A phenylalanine on a loop, ringed by oily and charged neighbours, is the most distinctive feature of the site examined here. It belongs to an ArsR family transcriptional regulator from an unclassified Candidatus Bathyarchaeota, a member of a family of DNA-binding proteins. The binder is a nanobody, a single antibody domain that reaches its target mainly through three loops, CDR1, CDR2 and CDR3.

Target sequence: MKITIDDEILAIYEDLPEVFKLGDVRERIKKKIPLPTLHVNLERMIKVGLISRIEIPNKKTRRYHRNFKNLKEWFEVCVVKPLKEKRKEETIKV
Starting binder sequence: DVQLQASGGGSVQAGGSLRLSCVASQNVTNFMQSGWYRQVPGSQRERVALIFRGRSAYAGSVEGRFTISRDNAKNSIYLQMNNLKPEDSAVYYCRAINYYSYWGQGTQVTVSS

Predicted complex (target, then binder):
């Protein structure tokens, strides 16, 4: 996998509020992560489906939705099931 | 913004089936996530099924017995519940998420031995 997400951020994933702000991540991790690095990690989490960006009307603050209860649920929905679907599509008829 | 109308609850004997329906006032394709939750008195609501990016997931206690689906033409989300057990008795709620989280009203499911 060419997408890398900080292990400490992943470790607190299931402890995040269902709707959260960048500050919620920062207050739950032990190490200080520079703001640009934190944004990169959140974008990577969006790309792999762990979270979604929420565009709330009339609000300028960036909000995110934690898409799954935990990493296990994410893995099943976003990794395992797509691989099974891809294998079905690649089945070769003899 | 979004109105969700849940229906289809009722009483059934163990081993029976029910189909819950949830009609949305907006196009169901606009939701980031849709799901069904259930709650027994004194407990928190538990998610039993979800749809995310066209994929479904289930709580372990209902896997293989429940199926969540979406009908875009009828603007509806369904929960097909087969092989029902007394422990499935609960109030069931549909949920939809876009910018905000929306809940349908509960529909009671009662499964007798």
């Amino acid at each position: 996998m060419k997408i890398t997400i900080d292990d400490e951020i992943l470790a607190i994933y299931e402890d995040l509020p269902e709707v959260f702000k960048l500050g919620d991540v920062r207050e739950r991790i032990k190490k200080k992560i520079p703001l640009p690095t934190l944004h990169v990690n959140l974008e990577r989490m969006i790309k792999v489906g762990l979270i979604s960006r929420i565009e709330i009307p009339n609000k300028k603050t960036r909000r995110y939705h934690r898409n799954f209860k935990n990493l296990k649920e994410w893995f099943e929905v976003c990794v395992v099931k797509p691989l099974k679907e891809k294998r079905k599509e690649e089945t070769i008829k003899v | 913004d979004v109105q969700l109308q849940a229906s289809g609850g009722g009483s059934v004997q163990a081993g029976g089936s029910l189909r819950l329906s949830c009609v949305a006032s907006q196009n169901v394709t606009n939701f980031m996530q849709s799901g069904w939750y259930r709650q027994v008195p004194g407990s928190q609501r538990e998610r039993v099924a979800l749809i995310f990016r066209g994929r479904s997931a289930y709580a372990g206690s209902v896997e293989g017995r429940f199926t969540i689906s979406r009908d875009n033409a009828k603007n509806s989300i369904y929960l097909q519940m087969n092989n029902l057990k007394p422990e499935d008795s609960a109030v069931y709620y549909c949920r939809a998420i876009n910018y905000y989280s929306y809940w349908g009203q509960g529909t009671q499911v009662t499964v007798s031995s």

Residues are numbered sequentially along each chain. The phenylalanine is the target's Phe68. Val77 and Cys78 lie near it on a helix that also carries Glu73, Lys81 and Glu85, while Glu55 sits on a separate loop. Both the structures and the verdicts below are computed, the verdicts coming from how well each predicted interface scored, and nothing was measured. The starting complex was not placed with confidence, so its contacts cannot be assigned. Each mutation was made on the best design so far.

**Step 1: Ile97Gly**

Ile97 sits in the binder's CDR3. The mutation Ile97Gly removed its branched, oily side chain, whose partners on the target were unknown at this stage. Variant Ile97Gly behaved as a compromised binder in the prediction, so the starting design was kept. Gly97 had no reliable placement either. Glycine offers no side chain to bury, which may be the reason.

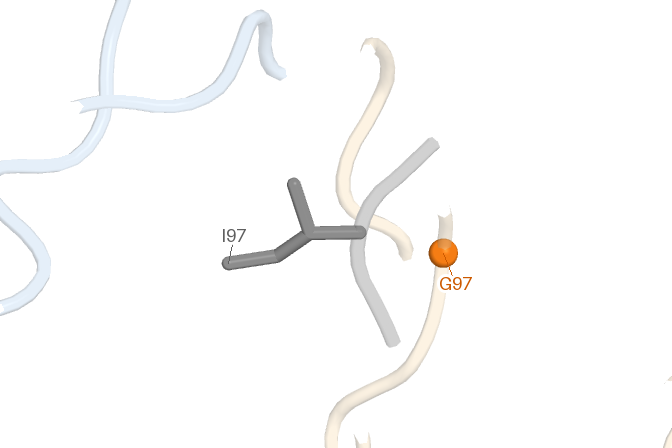
Close-up of Ile97Gly, with the old side chain in gray and the new one in orange; target residues would be blue, but none is close enough to be drawn. Here and below, any dashes link polar atoms that lie close in one sampled model; the discussion ignores those that don't recur across predictions.

**Step 2: Leu50Glu**

Leu50 lies in CDR2, again with no contacts that could be assigned. Leu50Glu exchanged an oily side chain for a negatively charged one. The binder was altered by this mutation, and its predicted grip on the target was thereby loosened. The starting design remained the best design so far. Glu50 could not be placed confidently, but a charge is costly to bury against oily surface, and that probably counted against it.

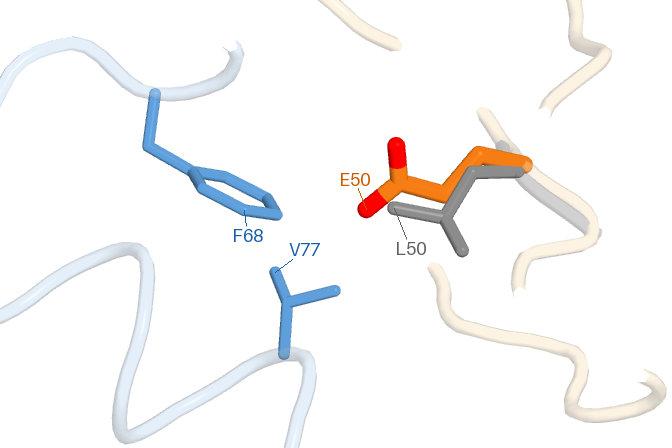
Close-up of Leu50Glu, with the target's Phe68 and Val77.

**Step 3: Arg53Lys**

Arg53, also in CDR2, had no assignable partner. Arg53Lys kept the positive charge on a different side chain. With this mutation, the predicted association of the binder with the target seemed to hold, at about the same level. With no gain, the starting design was retained. Lys53 made no lasting contact with the target, which would explain why the change mattered little.

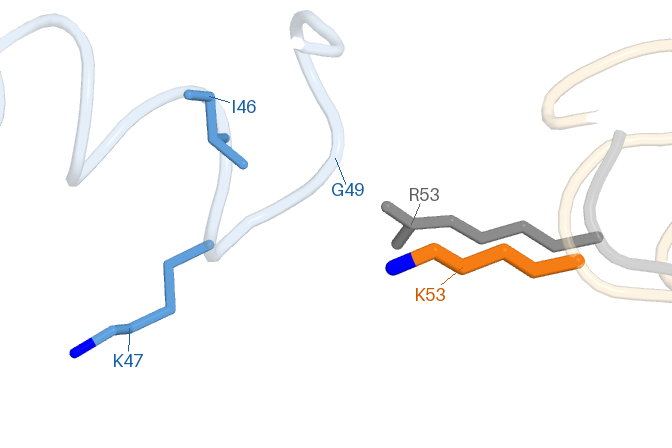
Close-up of Arg53Lys, with the target's Ile46, Lys47 and Gly49.

**Step 4: Leu50Ser + Phe52Gln + Tyr100His**

Three mutations were made together: Leu50Ser and Phe52Gln in CDR2, and Tyr100His in CDR3. None of the old residues had a dependable contact to report. The combined variant behaved as a compromised binder, according to the prediction, and was dropped. The new residues were not confidently placed. All three changes made the surface more polar, which may have weakened oily packing, but the step cannot say which one did the harm.

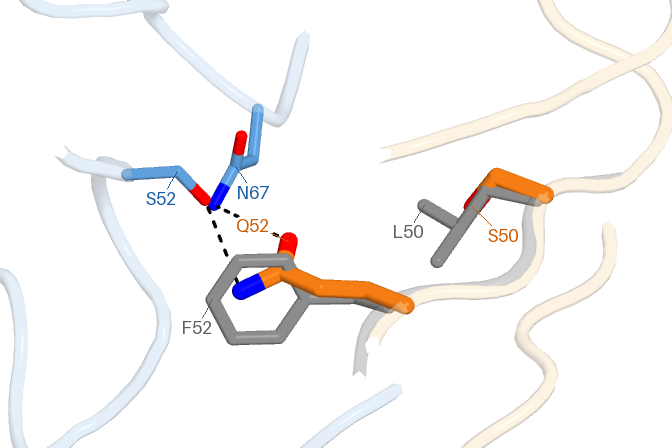
Close-up of Phe52Gln and Leu50Ser, with the target's Ser52 and Asn67.

**Step 5: Phe52Leu + Arg55Ile + Tyr99Thr**

This step joined Phe52Leu and Arg55Ile in CDR2 with Tyr99Thr in CDR3. The contacts of the old residues were still unassigned. The three mutations altered the binder, and its grip on the target was, by prediction, loosened. The starting design was kept once more. The new side chains had no trustworthy positions. Two aromatic rings and one positive charge were lost at once, any of which could have contributed.

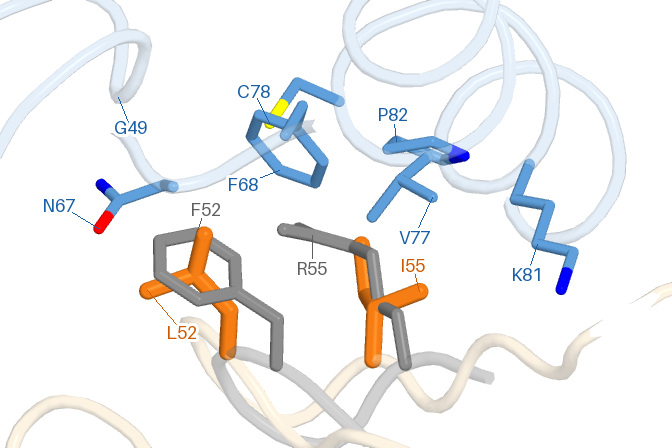
Close-up of Phe52Leu and Arg55Ile, with the target's Gly49, Asn67, Phe68, Val77, Cys78, Lys81 and Pro82.

**Step 6: Tyr99Arg**

Tyr99 of CDR3 was changed alone, to arginine. Its earlier partners were unknown. With Tyr99Arg, the association of the binder with the target seemed to improve in the prediction, and this variant became the best design so far. Arg99 lay against the target's Glu55, forming a salt bridge with it and a hydrogen bond between the two backbones. The pairing of opposite charges is a likely reason for the gain.

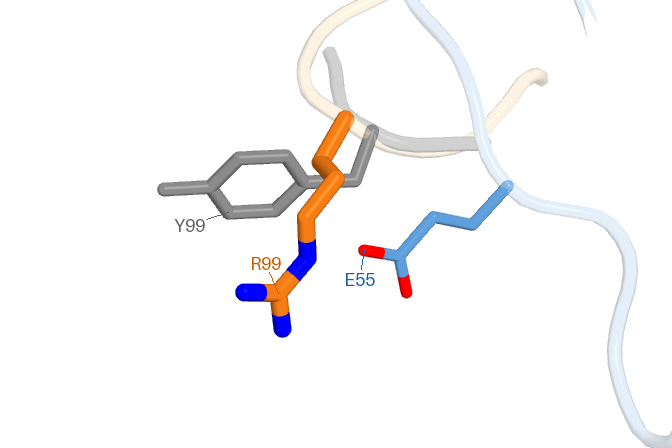
Close-up of Tyr99Arg, with the target's Glu55.

**Step 7: Arg53Gln**

With contacts now visible, Arg53 proved to make only slight ones, to the target's Ile46, Lys47, Val48 and Gly49. Arg53Gln replaced its charge with a neutral amide. The variant behaved as a binder predicted to be about equivalent to the best design so far, which was left unchanged. Gln53 kept no steady contact. Since so little was touched before, little was probably lost.

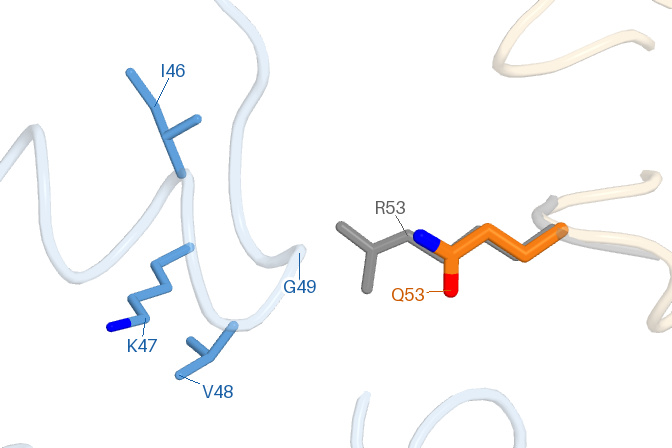
Close-up of Arg53Gln, with the target's Ile46, Lys47, Val48 and Gly49.

**Step 8: Ser34Thr + Arg55His + Arg99Asp**

Three mutations were combined: Ser34Thr in CDR1, Arg55His in CDR2 and Arg99Asp in CDR3. Ser34 had no steady contact. Arg55 packed on the target's Val77, Lys81 and Pro82 and formed a salt bridge with Glu85, while Arg99 held Glu55 as described in step 6. The binder's grip on the target was tightened by these changes, the prediction suggests, and the triple variant was carried forward.

Thr34 still touched nothing steadily. His55 packed on Lys81, Pro82 and Glu85. Asp99 kept the backbone hydrogen bond to Glu55 but placed a like charge near it, which should be unfavorable. The contacts therefore do not explain the gain, and no single mutation can be credited.

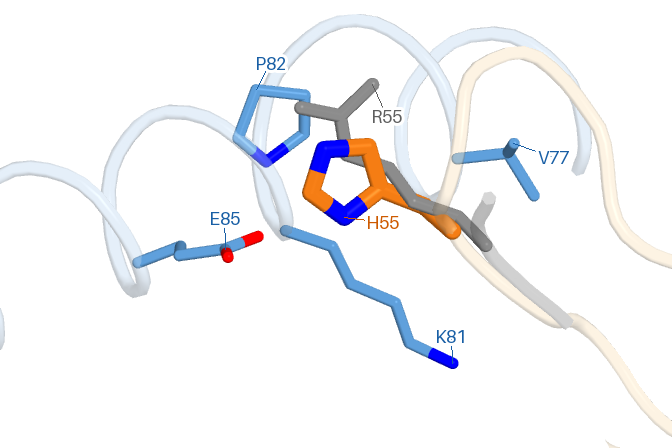
Close-up of Arg55His, with the target's Val77, Lys81, Pro82 and Glu85.

**Step 9: Phe52Trp**

Phe52 in CDR2 packed on the target's Gly49, Asn67, Phe68, Val77 and Cys78. Phe52Trp kept an aromatic side chain but enlarged it. With this mutation, the predicted association with the target seemed to deteriorate, and by a large margin, so the variant was discarded. Trp52 had no confident placement. The larger ring system may simply not be accommodated where phenylalanine was.

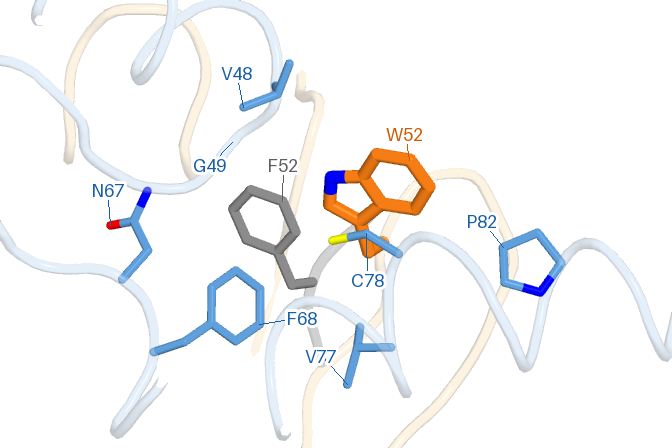
Close-up of Phe52Trp, with the target's Val48, Gly49, Asn67, Phe68, Val77, Cys78 and Pro82.

**Step 10: Gln33Asn**

Gln33 in CDR1 used its side chain to hydrogen-bond to the backbone of the target's Asn67. Gln33Asn kept the amide on a shorter side chain. The variant behaved as an improved binder in the prediction and became the best design so far. Asn33 still hydrogen-bonded to Asn67. Elsewhere, the binder's Tyr37 now packed on the target's Glu18, while Met32 lost its packing on Ser52 and Phe52 its packing on Val77. The shorter amide may suit Asn67 better, though this mix of gains and losses does not settle the matter.

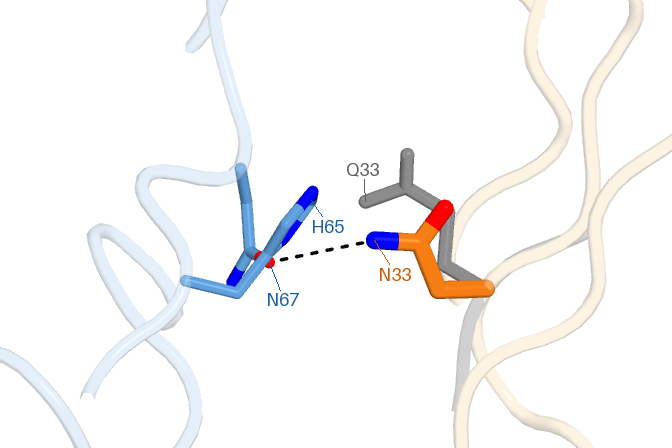
Close-up of Gln33Asn, with the target's His65 and Asn67.

**Step 11: Leu50His**

Leu50 in CDR2 could now be seen packing on the target's Phe68. Leu50His put a more polar ring in its place. The binder's predicted grip on the target was loosened greatly, and the mutation was not kept. His50 could not be placed with confidence. An oily side chain is probably the better match for Phe68, in keeping with the earlier results at this position.

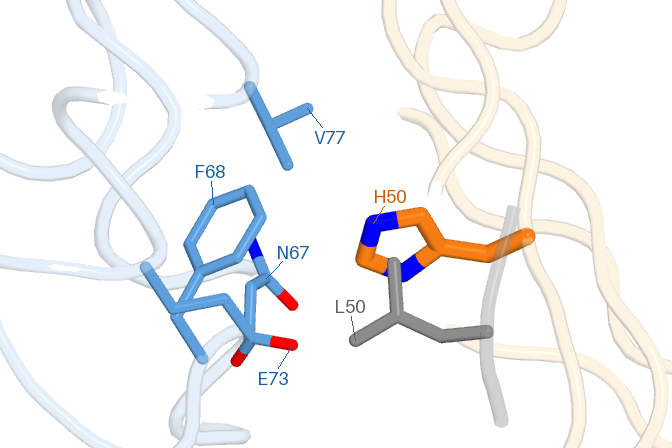
Close-up of Leu50His, with the target's Asn67, Phe68, Glu73 and Val77.

**Step 12: Ser101Leu**

Ser101 in CDR3 made no steady contact with the target. Ser101Leu replaced a small polar side chain with a larger, oily one. With it, the association with the target seemed to improve, as modelled, and the variant was adopted as the best design so far. Leu101 packed on the target's Ile54. Contact between two oily side chains is a plausible source of the gain.

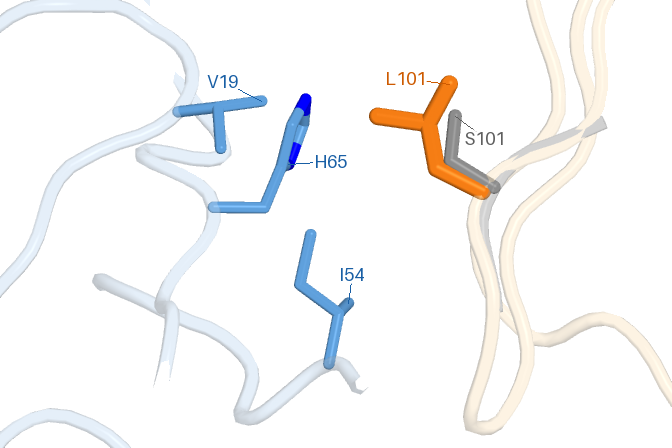
Close-up of Ser101Leu, with the target's Val19, Ile54 and His65.

**Step 13: Leu101Met**

The new Leu101, packed on the target's Ile54, was itself exchanged in Leu101Met for another oily side chain. This variant behaved as a binder about equivalent to the best design so far, by prediction, and Leu101 stayed. Met101 packed on the target's Val19 instead of Ile54. One oily contact appears to have stood in for another.

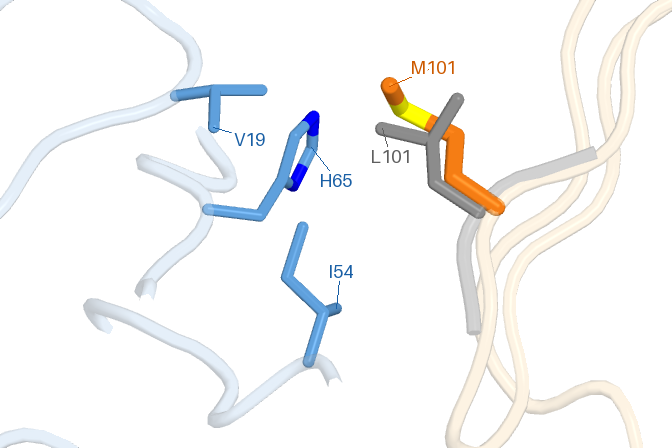
Close-up of Leu101Met, with the target's Val19, Ile54 and His65.

**Step 14: Phe52Met**

Phe52 packed on the target's Gly49, Asn67, Phe68, Val77 and Cys78. Phe52Met kept an oily character but gave up the aromatic ring. The mutation loosened the binder's expected grip on the target, and Phe52 was retained. Met52 still packed on Gly49, Asn67 and Phe68 but no longer on Val77 or Cys78. The binder's Arg53 gained side-chain hydrogen bonds to the backbones of Lys47 and Val48, evidently without making up the difference. The lost helix contacts are the likely cause.

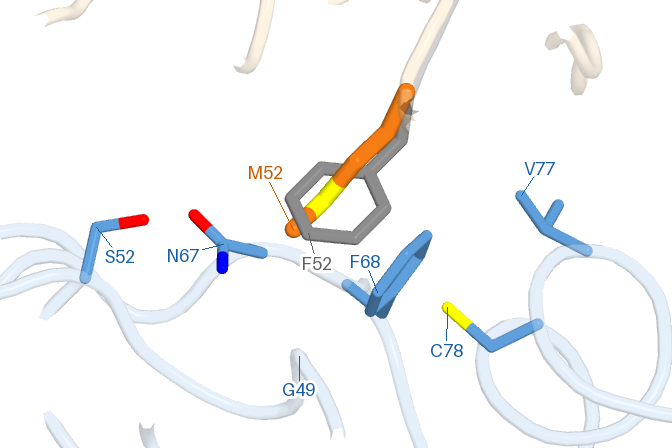
Close-up of Phe52Met, with the target's Gly49, Ser52, Asn67, Phe68, Val77 and Cys78.

**Step 15: Arg53Asn**

In the best design so far, Arg53 again only grazed the target's Ile46, Lys47, Val48 and Gly49. Arg53Asn gave it a shorter, uncharged side chain. The association with the target seemed to hold, the prediction being about the same, and Arg53 was left in place. Asn53 made no steady contact. As with lysine and glutamine, there was probably little contact to lose.

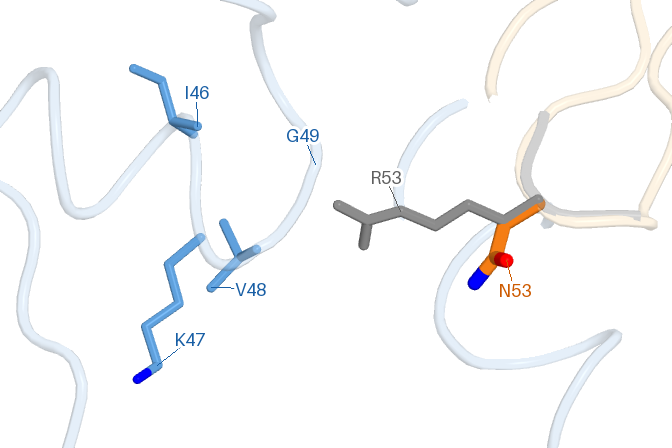
Close-up of Arg53Asn, with the target's Ile46, Lys47, Val48 and Gly49.

**Step 16: Tyr100Asn**

Tyr100 in CDR3 packed on the target's Glu55 and Pro57. Tyr100Asn replaced the aromatic ring with a small amide. The variant behaved as a binder predicted to be about equivalent to the best design so far, which therefore stood. Asn100 made only light contact with Ile54 and Glu55. The tyrosine's packing seems to contribute little, though the contacts alone would not have foretold that.

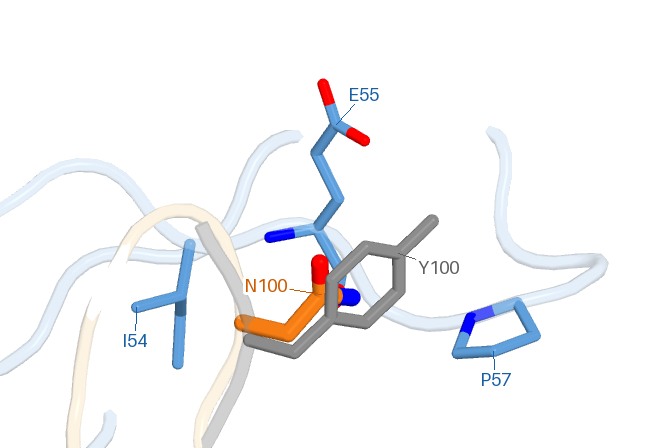
Close-up of Tyr100Asn, with the target's Ile54, Glu55 and Pro57.

**What this target wants from a binder**

The overall best was the design adopted at step 12, which carries Gln33Asn, Ser34Thr, Arg55His, Tyr99Asp and Ser101Leu relative to the start. It was predicted to be far better than the starting design, with moderate confidence in its interface.

Final binder sequence: DVQLQASGGGSVQAGGSLRLSCVASQNVTNFMNTGWYRQVPGSQRERVALIFRGHSAYAGSVEGRFTISRDNAKNSIYLQMNNLKPEDSAVYYCRAINDYLYWGQGTQVTVSS

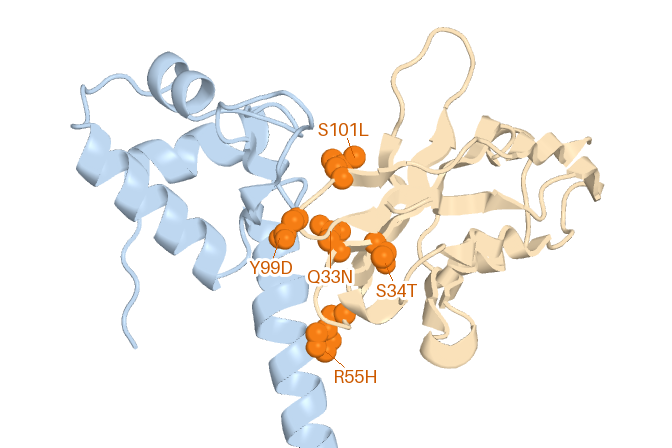
The whole final complex, with the target in pale blue, the binder in pale orange and the side chains that differ from the start as orange spheres.

The predictions favor an oily core in CDR2. Position 52 wants phenylalanine, which reaches Phe68 and the helix residues Val77 and Cys78. Tryptophan and methionine each did worse alone, and glutamine and leucine appeared only in losing combinations. Position 50 wants leucine against Phe68. Glutamate and histidine should be avoided there, and serine fared poorly in company.

In CDR3, position 97 favors isoleucine, which packs on the target's His65 in the final model, over glycine. Position 101 favors leucine or methionine over serine. In CDR1, position 33 favors asparagine, hydrogen-bonded to Asn67.

Other lessons are less certain. At position 99, arginine alone improved on tyrosine, yet aspartate later won alongside two other mutations, so the preferred charge near Glu55 is unresolved. Histidine at position 55, beside Lys81, Pro82 and Glu85, came in with that same group. Position 53 tolerated every change tried, and position 100 accepted asparagine.

Some contacts in the final model were never tested by mutation: the binder's Arg47 with the target's Glu73 and Asn67, and its Arg95 with Glu18 and His65. They pair positive side chains with the target's acids, so keeping them is the cautious choice.